Reading a nanobody interface with a fungal DUF967 protein

A glutamate on one helix of the DUF967 domain protein from Aureobasidium is the landmark of this site: four residues from two loops of the starting nanobody gather around it. All structures and binding outcomes here are computed predictions, and none comes from an assay.

Target sequence: MTDSTYPLTNPPTDLSAISQIDTSILFPTFTVPDAWELGCLLRSRLSTFPSPTVISITLANGTPLFYTAVHPGITPDNSHWVARKSATVLRFGTSTWYMHNKFQGDEKAFAEKYCLQEKAKEYAIHGGGFPVRVKGVEGVVAVIVVSGLKQQQDHQIIVQTCRDFLDGVGEGDEKRKED

Starting nanobody: EVQLLESGGGEVQPGGSLRLSCAASGFTFSIYAMSWYRQAPGKQREWVSTILVSGLTYYAESVKGRFTISRDNAKNTLYLQMSSLRAEDTAVYYCAALRGGSPSRARSGSGGPKYWGQGTLVTVKP

Here is the predicted structure of the unmutated complex.
Amino acid sequence: MTDSTYPLTNPPTDLSAISQIDTSILFPTFTVPDAWELGCLLRSRLSTFPSPTVISITLANGTPLFYTAVHPGITPDNSHWVARKSATVLRFGTSTWYMHNKFQGDEKAFAEKYCLQEKAKEYAIHGGGFPVRVKGVEGVVAVIVVSGLKQQQDHQIIVQTCRDFLDGVGEGDEKRKED
Amino acid sequence: EVQLLESGGGEVQPGGSLRLSCAASGFTFSIYAMSWYRQAPGKQREWVSTILVSGLTYYAESVKGRFTISRDNAKNTLYLQMSSLRAEDTAVYYCAALRGGSPSRARSGSGGPKYWGQGTLVTVKP
């Protein structure tokens, strides 16, 4: 066995628990270098999975900061999913995993609650869309989308990567010397 | 099992150069930000330099312009090219793997490593 798949834990399904995690991910700044490094970190981790995936990081005004495919097999359908997940994050200010669990995956209930009708096709309540929030700024500054794994994995890789990015410290390690 | 094995240390005159290497095994090297640290006798271990997954590099003020960090993901190897060495650079140099990190945290040297190497001694004669 050469390299192993990047380990993902299961995200919670309880709305309060999801919200606590999502709101705990708060960026002090979100610059072009930040988006580049975060995108590269996501890409390197996603490369350990066999499935083709797409990563998108866009500013709330639509300005692209990072977009790439990981592994052959990506199709234009992946861009469709990126747009739909992004739209949900921008409109509702929550992760798409939160919205998924709010409606227990019932897309009809989601569309009815918000009177979306034909526009329901422009949104997704599948995990893998995540809002970037910056300290001291009201509202969503950027959107991170991962598409191509199972939806809970698409969500969780964003959460775990953002936590590592913001902390810069591995779990339970830090300054301990070995040997 | 994870291993980080430093090499290339030794004795050098002031103004001289050395190139340190760190061979990594037992983990997926390419998904880790990597750092060099050093510890002089009787002092706390201090951060020297970091290279992020993106390839962005950061240096402690004391070594800027003199040291260059680089990596070769195909060879699972981290490097530190040291030039214009001074007596105060004498220390055991450690390779370290980080879980991740933002550019701002890398610039400050904050965040602790997940994995450490055993170190290689660099001695710059007074």

Numbering is sequential along each chain and follows no antibody scheme. Residues belong to the nanobody unless marked as the target's.

That glutamate is target E37. In CDR2, L52 rests against it, while V53 and S54 hydrogen-bond to it and together cover target C40 and L41. In CDR3, P103 lies against target P33, D34, E37 and F165, S102 pairs backbones with target F165, R99 reaches target R45 and D164, and R105 meets target L166. CDR1 contributes I31, against target S44. Each round makes one or two swaps in the parent sequence, the best design so far, and is compared with it.

Round 1. G to V at position 101 and P to A at position 113 make predicted binding much weaker. In the parent sequence, both CDR3 residues only graze the target, G101 around D164 and F165, and P113 at E174. The variant cannot be placed reliably on the target. Such light contacts do not explain the drop, and the effects of the two swaps cannot be separated here.

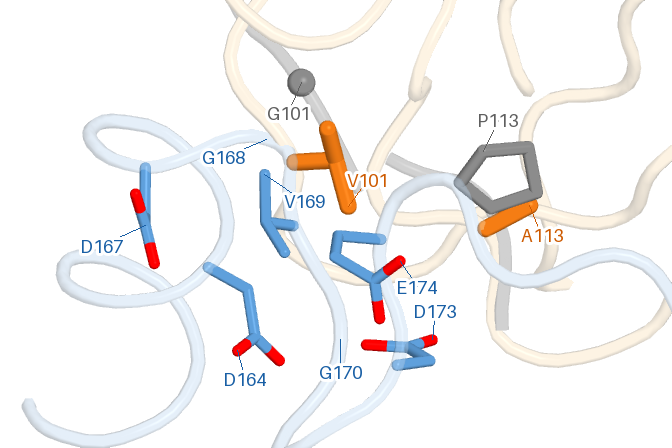
G to V at position 101 and P to A at position 113, overlaid on the parent pose near target D164, D167 and E174, with old side chains gray, new ones orange and target residues blue. Only one of the repeated predictions is pictured each time, with dashes for its possible hydrogen bonds; some don't hold up in repeat predictions, and the text doesn't count them.

Round 2. F to M at position 27 and G to T at position 112 are favored by the calculation. Position 27, in CDR1, has no lasting contact with the target in either form. G112 only skims the surface, whereas T112, which brings a hydroxyl group, hydrogen-bonds to target D167. The nanobody also shifts, and G101 gains a bond between its backbone and that of target D164. These bonds plausibly contribute, though M27 could act indirectly. Both swaps are carried forward.

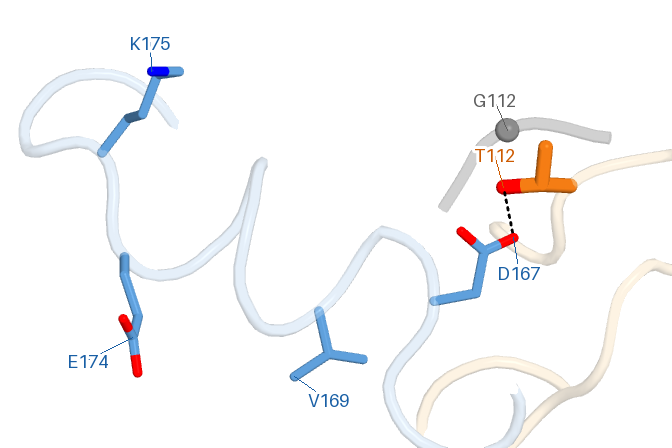
G to T at position 112, with target D167, V169, E174 and K175.

Round 3. With G to E at position 26 and T to I at position 28, the design comes out ahead in the prediction. Neither residue at position 26 engages the target steadily. T28 only brushes it, but the larger, nonpolar I28 settles against target S4, T5 and T48. Elsewhere, R99 gains a salt bridge to target D164. Fuller CDR1 packing is a reasonable explanation, although neither swap is tested alone. Both join the parent sequence.

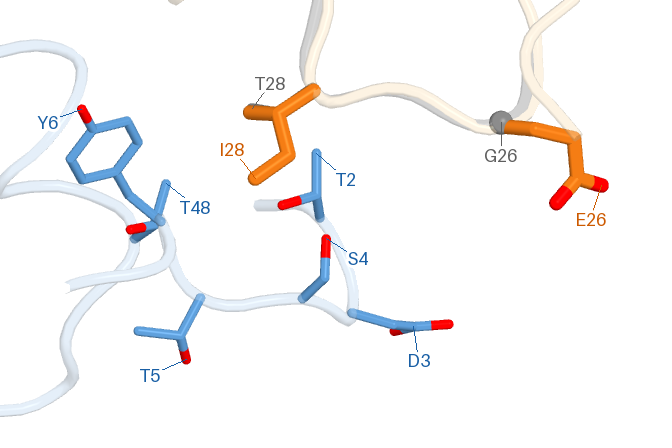
T to I at position 28 and G to E at position 26, with target S4, T5, Y6 and T48.

Round 4. R to D at position 99 and G to R at position 100 are expected to hurt badly. R99 makes a backbone hydrogen bond to target R45 and the salt bridge to target D164, while G100 sits lightly by target L41 and D164. No dependable pose emerges for the variant. An aspartate would put like charges where the salt bridge stands, and the new arginine may crowd the loop. Neither swap is kept.

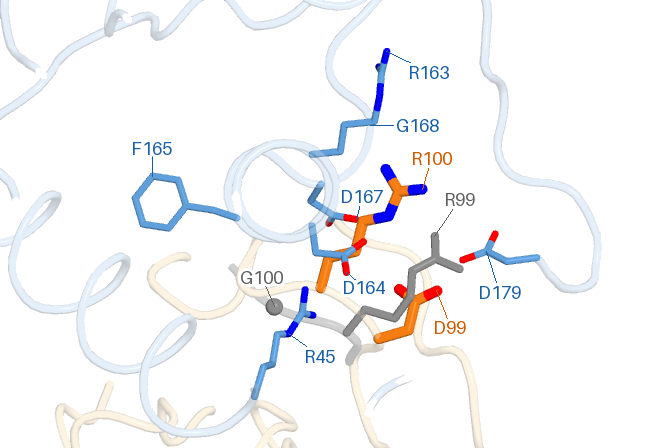
R to D at position 99 and G to R at position 100, overlaid on the parent pose near target R45, D164 and F165.

Round 5. L to N at position 52 and G to Y at position 101 are strongly disfavored by the calculation. The parent sequence has L52 against target E37 and G101 bonded to the backbone of target D164, but the variant's placement is uncertain. Asparagine offers less nonpolar surface than leucine, and a tyrosine ring needs much more room than glycine. Either could be responsible, and both are dropped.

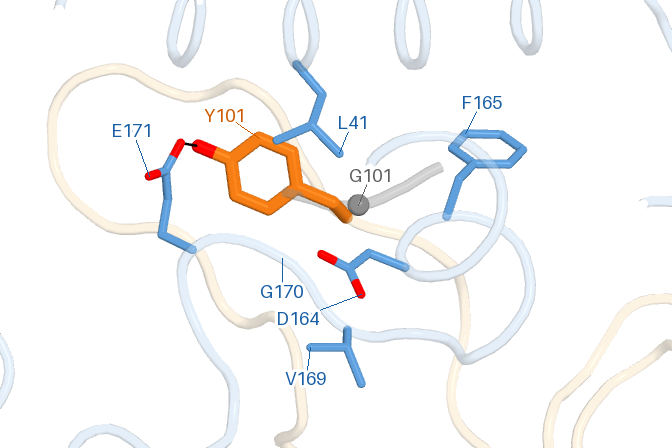
G to Y at position 101, with target L41, D164, F165 and V169.

Round 6. After I to Y at position 31 and T to E at position 112, predicted binding is far weaker. Y31 meets target Y6, S44 and R45, just as I31 does. E112, however, loses the bond to target D167 and only grazes target R176, perhaps because the two carboxylates repel. I28 also leaves target T48, and R99 loses its bond to target R45 and its packing against target D164. A residue can keep its neighbors while the interface around it loosens. The parent sequence stands.

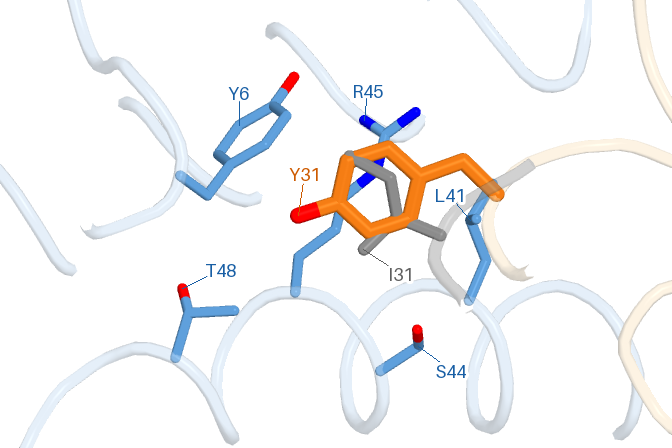
I to Y at position 31, with target Y6, S44, R45 and T48.

Round 7. G to V at position 101, on its own, is predicted to be helpful. The local contacts do not show why: the backbone bond to target D164 goes, and V101 only brushes target E37, D164 and F165. R105 does gain packing against target V169, so valine, being less flexible than glycine, may steady a useful loop shape. The drop in round 1 could therefore reflect A113 or the different parent sequence. V101 is carried forward.

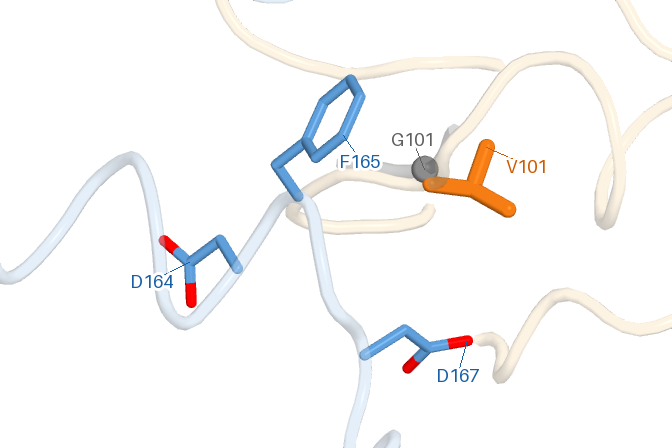
G to V at position 101, with target D164, F165 and D167.

Round 8. G to T at position 100 and T to A at position 112 come out far behind in the prediction. T100 presses against target L41, D164 and F165, which glycine only skims. But A112 loses both hydrogen bonds that T112 now makes to target D167, the nanobody moves, and R99 loses its bond to target R45. The added packing may displace the loop, or simply fail to make up for those bonds. The pair is set aside.

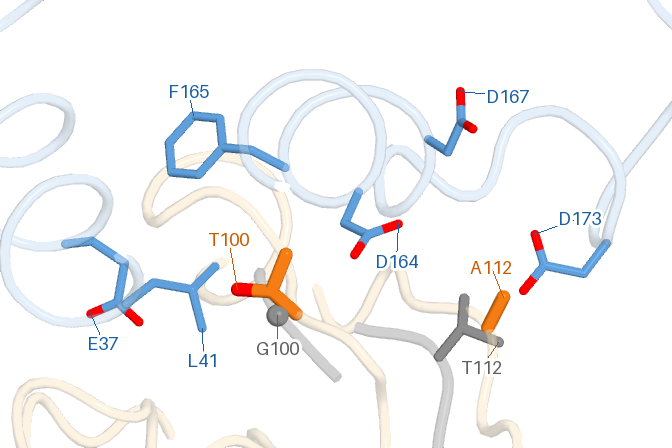
G to T at position 100 and T to A at position 112, with target L41, D164, F165 and D167.

Round 9. G to S at position 100 and T to A at position 112 are predicted to be very harmful. The small serine rests on target D164, while A112 has no stable contact. Loss of the bonds to target D167 is shared with round 8, which casts suspicion on the alanine, but both rounds also remove G100. The parent sequence is unchanged.

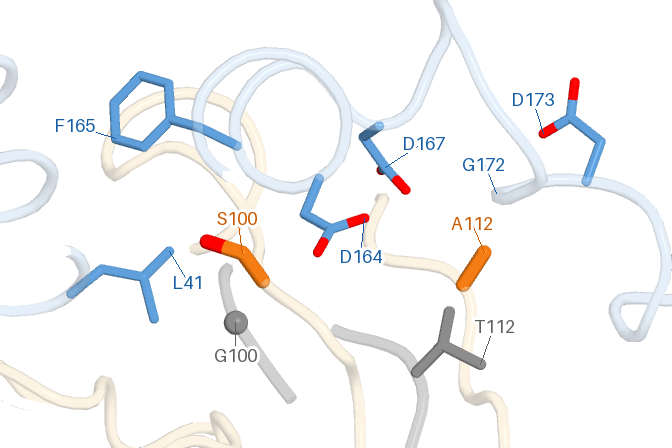
G to S at position 100 and T to A at position 112, with target L41, D164, D167 and D173.

Round 10. I to Y at position 28 and G to L at position 100 give much weaker predicted binding. In the parent sequence, I28 lies against target S4 and T48, and G100 has only glancing contacts. The variant finds no convincing pose. Both swaps add bulk, so crowding in either loop is possible, and neither is retained.

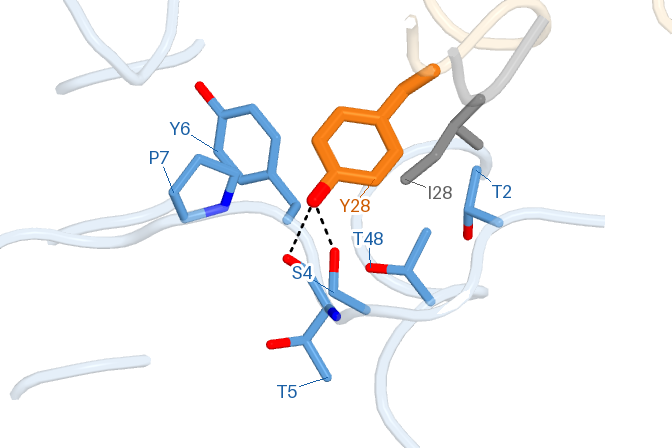
I to Y at position 28, with target S4, T5, Y6 and T48.

Round 11. S to T at position 54 is expected to hurt greatly. S54 nestles against target W36, E37 and C40, bonding to the glutamate through both backbone and side chain. With threonine, the nanobody can no longer be placed with confidence, and this single swap accounts for the result. Threonine keeps the hydroxyl but adds a methyl branch, which may not fit or may turn the hydroxyl away from its partner. S54 stays.

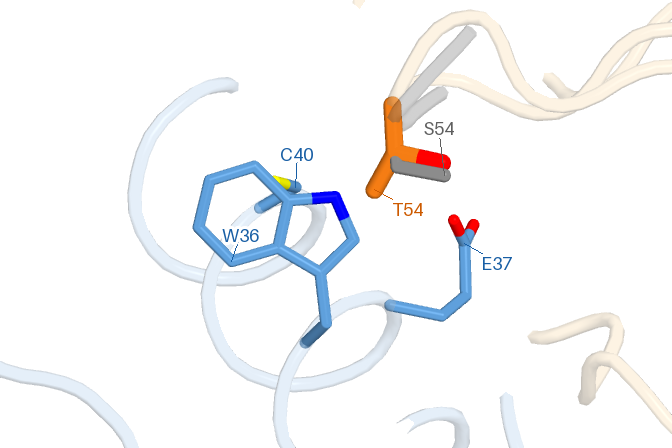
S to T at position 54, overlaid on the parent pose beside target W36, E37 and C40.

Round 12. L to H at position 52 and G to R at position 100 are heavily disfavored by the calculation. A polar ring replaces the leucine lying on target E37, and a long, charged side chain replaces the glycine near target L41 and F165. Either might fit poorly, but there is no trustworthy pose to show which. Both are discarded.

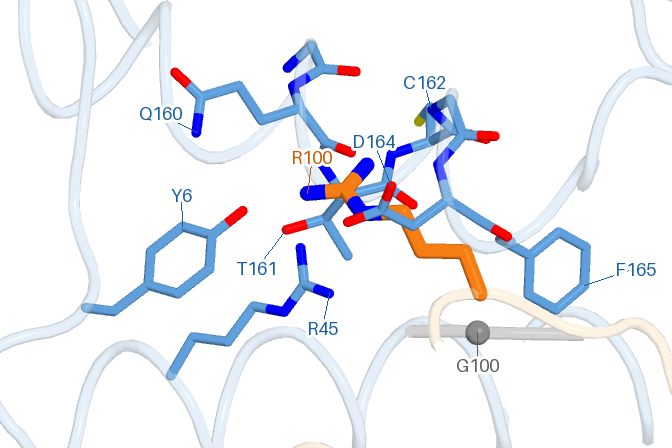
G to R at position 100, overlaid on the parent pose near target R45, T161, D164 and F165.

Round 13. With G to H at position 100 and V to R at position 101, the design falls far behind in the prediction. Both new residues engage the target more than the old ones: H100 hydrogen-bonds to target E37 and touches target L41, and R101 forms a salt bridge with target D167, against which R105 also gains packing. Meanwhile, S54 loses packing on target E37, P103 on target D34, and R99 its bond to target R45. The new contacts seem to cost more valuable ones, and the parent sequence remains.

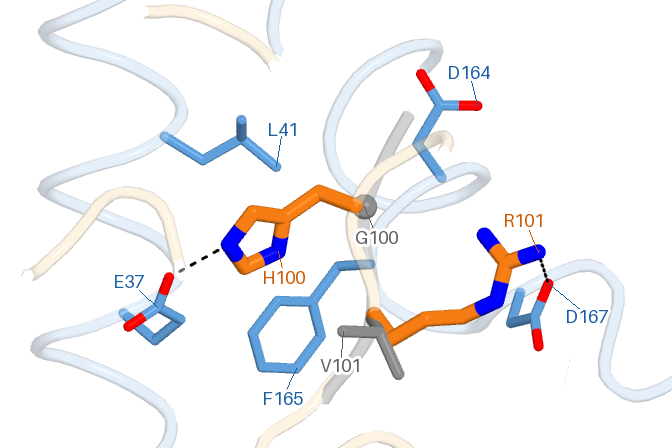
G to H at position 100 and V to R at position 101, with target E37, L41 and D167.

Round 14. I to E at position 31 and R to H at position 105 sharply weaken predicted binding. I31 spans target Y6, S44 and R45, whereas E31 keeps only the serine. R105 has a salt bridge to target D167 and leans on target V169, but the shorter, mostly neutral histidine merely brushes target L166. The pose changes, and I28 loses its packing too. Both loops appear to suffer, and neither swap is kept.

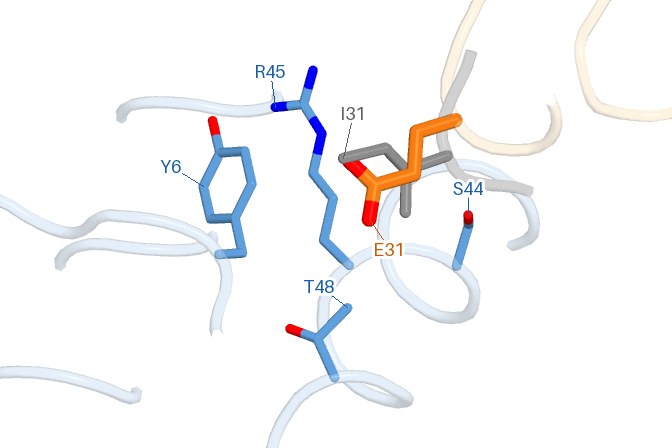
I to E at position 31, with target Y6, S44, R45 and T48.

Round 15. G to V at position 100 and P to F at position 103 are predicted to be highly harmful. P103 fits against target P33, D34, E37 and F165 while restricting the loop's backbone. Phenylalanine is larger and lacks that restraint, and valine adds a branch where G100 hardly meets the target. With no reliable pose, these remain possible causes. The pair is dropped.

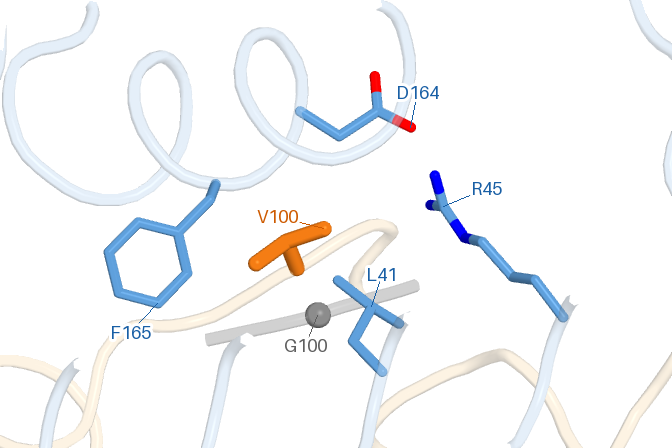
G to V at position 100, with target L41, R45, D164 and F165.

Round 16. For L to F at position 52 and P to G at position 103, predicted binding is far weaker. Both original residues lie against target E37, and the variant's position is unresolved. Glycine gives up proline's packing surface and stiffness, while phenylalanine may be too broad for leucine's place. The parent sequence keeps L52 and P103.

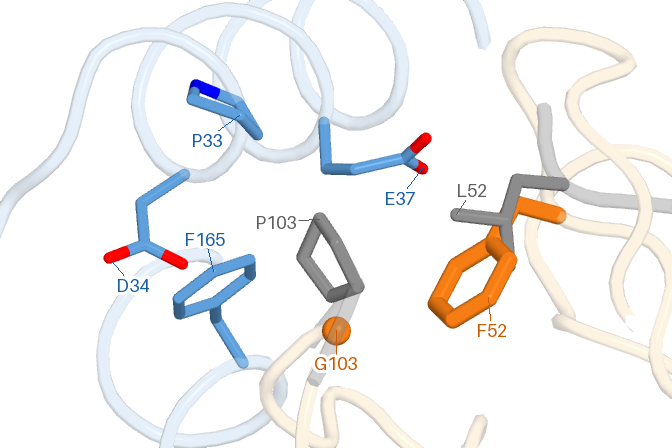
P to G at position 103 and L to F at position 52, with target P33, D34, E37 and F165.

Round 17. E to A at position 26 and V to R at position 53 are expected to hurt severely. E26 has no regular partner on the target, whereas V53 covers target C40 and L41 and makes a backbone bond to target E37. Putting a large, charged residue on that nonpolar patch is the likelier cause, though the swaps come together and yield no credible pose. Neither is adopted.

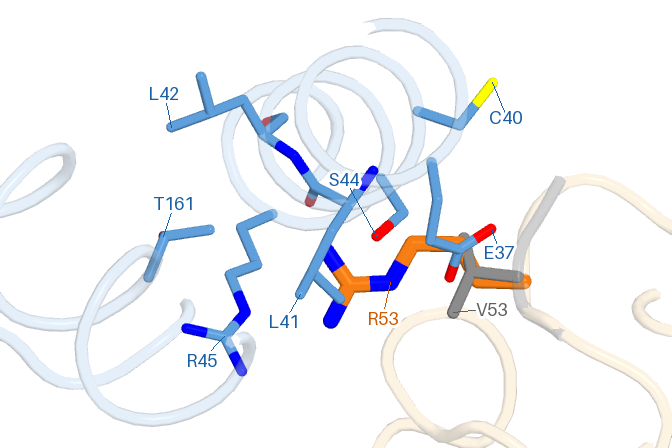
V to R at position 53, overlaid on the parent pose near target E37, C40, L41 and S44.

Round 18. M to F at position 27 and T to A at position 112 come out far behind in the prediction. Position 27 still has no steady contact, and A112 gives up the bonds to target D167. The nanobody shifts, and I28 leaves target S4. This agrees with a role for the threonine, although, as in round 2, an indirect effect of position 27 cannot be excluded. Both swaps are set aside.

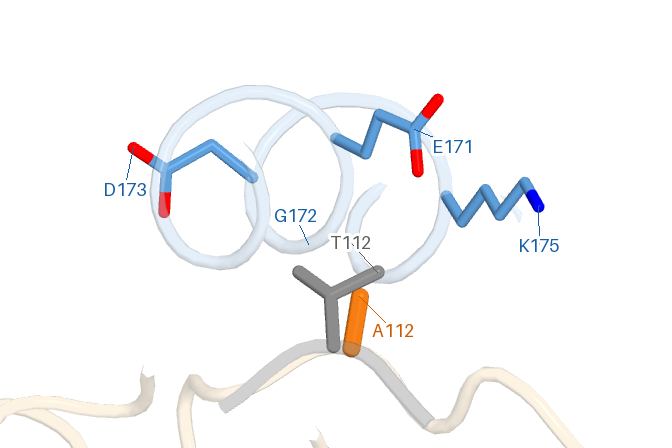
T to A at position 112, with the parent nanobody overlaid on the new pose near target E171, G172, D173 and K175.

The best design overall is the one from round 7, which differs from the start by E26, M27, I28, V101 and T112. Its predicted binding is much stronger than the starting nanobody's, and its interface is modelled with confidence.

Final nanobody: EVQLLESGGGEVQPGGSLRLSCAASEMIFSIYAMSWYRQAPGKQREWVSTILVSGLTYYAESVKGRFTISRDNAKNTLYLQMSSLRAEDTAVYYCAALRGVSPSRARSGSGTPKYWGQGTLVTVKP

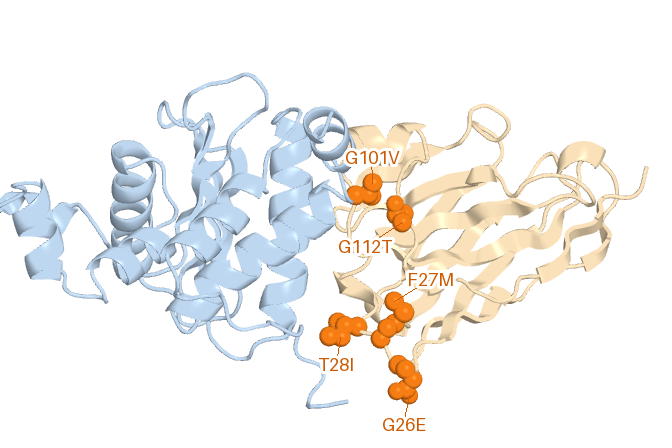
The whole final complex, with the target pale blue, the nanobody pale orange and the side chains that differ from the start as orange spheres.

Around target E37, the predictions favor compact side chains: aliphatic L52 and V53, a small hydroxyl-bearing S54, and the rigid ring of P103. Along the target's acidic stretch from D164 to D167, they favor positive charges and hydrogen-bond partners, with R99 paired to target D164, R105 and T112 to target D167, and the backbone of S102 to target F165. In CDR1, they favor medium-sized nonpolar residues, with I28 against target S4 and T48 and I31 against target Y6, S44 and R45. Valine is preferred to glycine at position 101 in this setting, despite its light contacts.

The clearest swap to avoid is threonine at position 54, which is disfavored on its own. The other cautions rest on paired swaps. The predictions disfavor every variant that replaces G100, removes the hydroxyl of T112, exchanges L52 or P103, puts a charge at position 53, takes the arginine from position 99 or 105, or introduces tyrosine at position 28, 31 or 101. Overall, they favor added contacts that leave the existing fit of the three loops intact.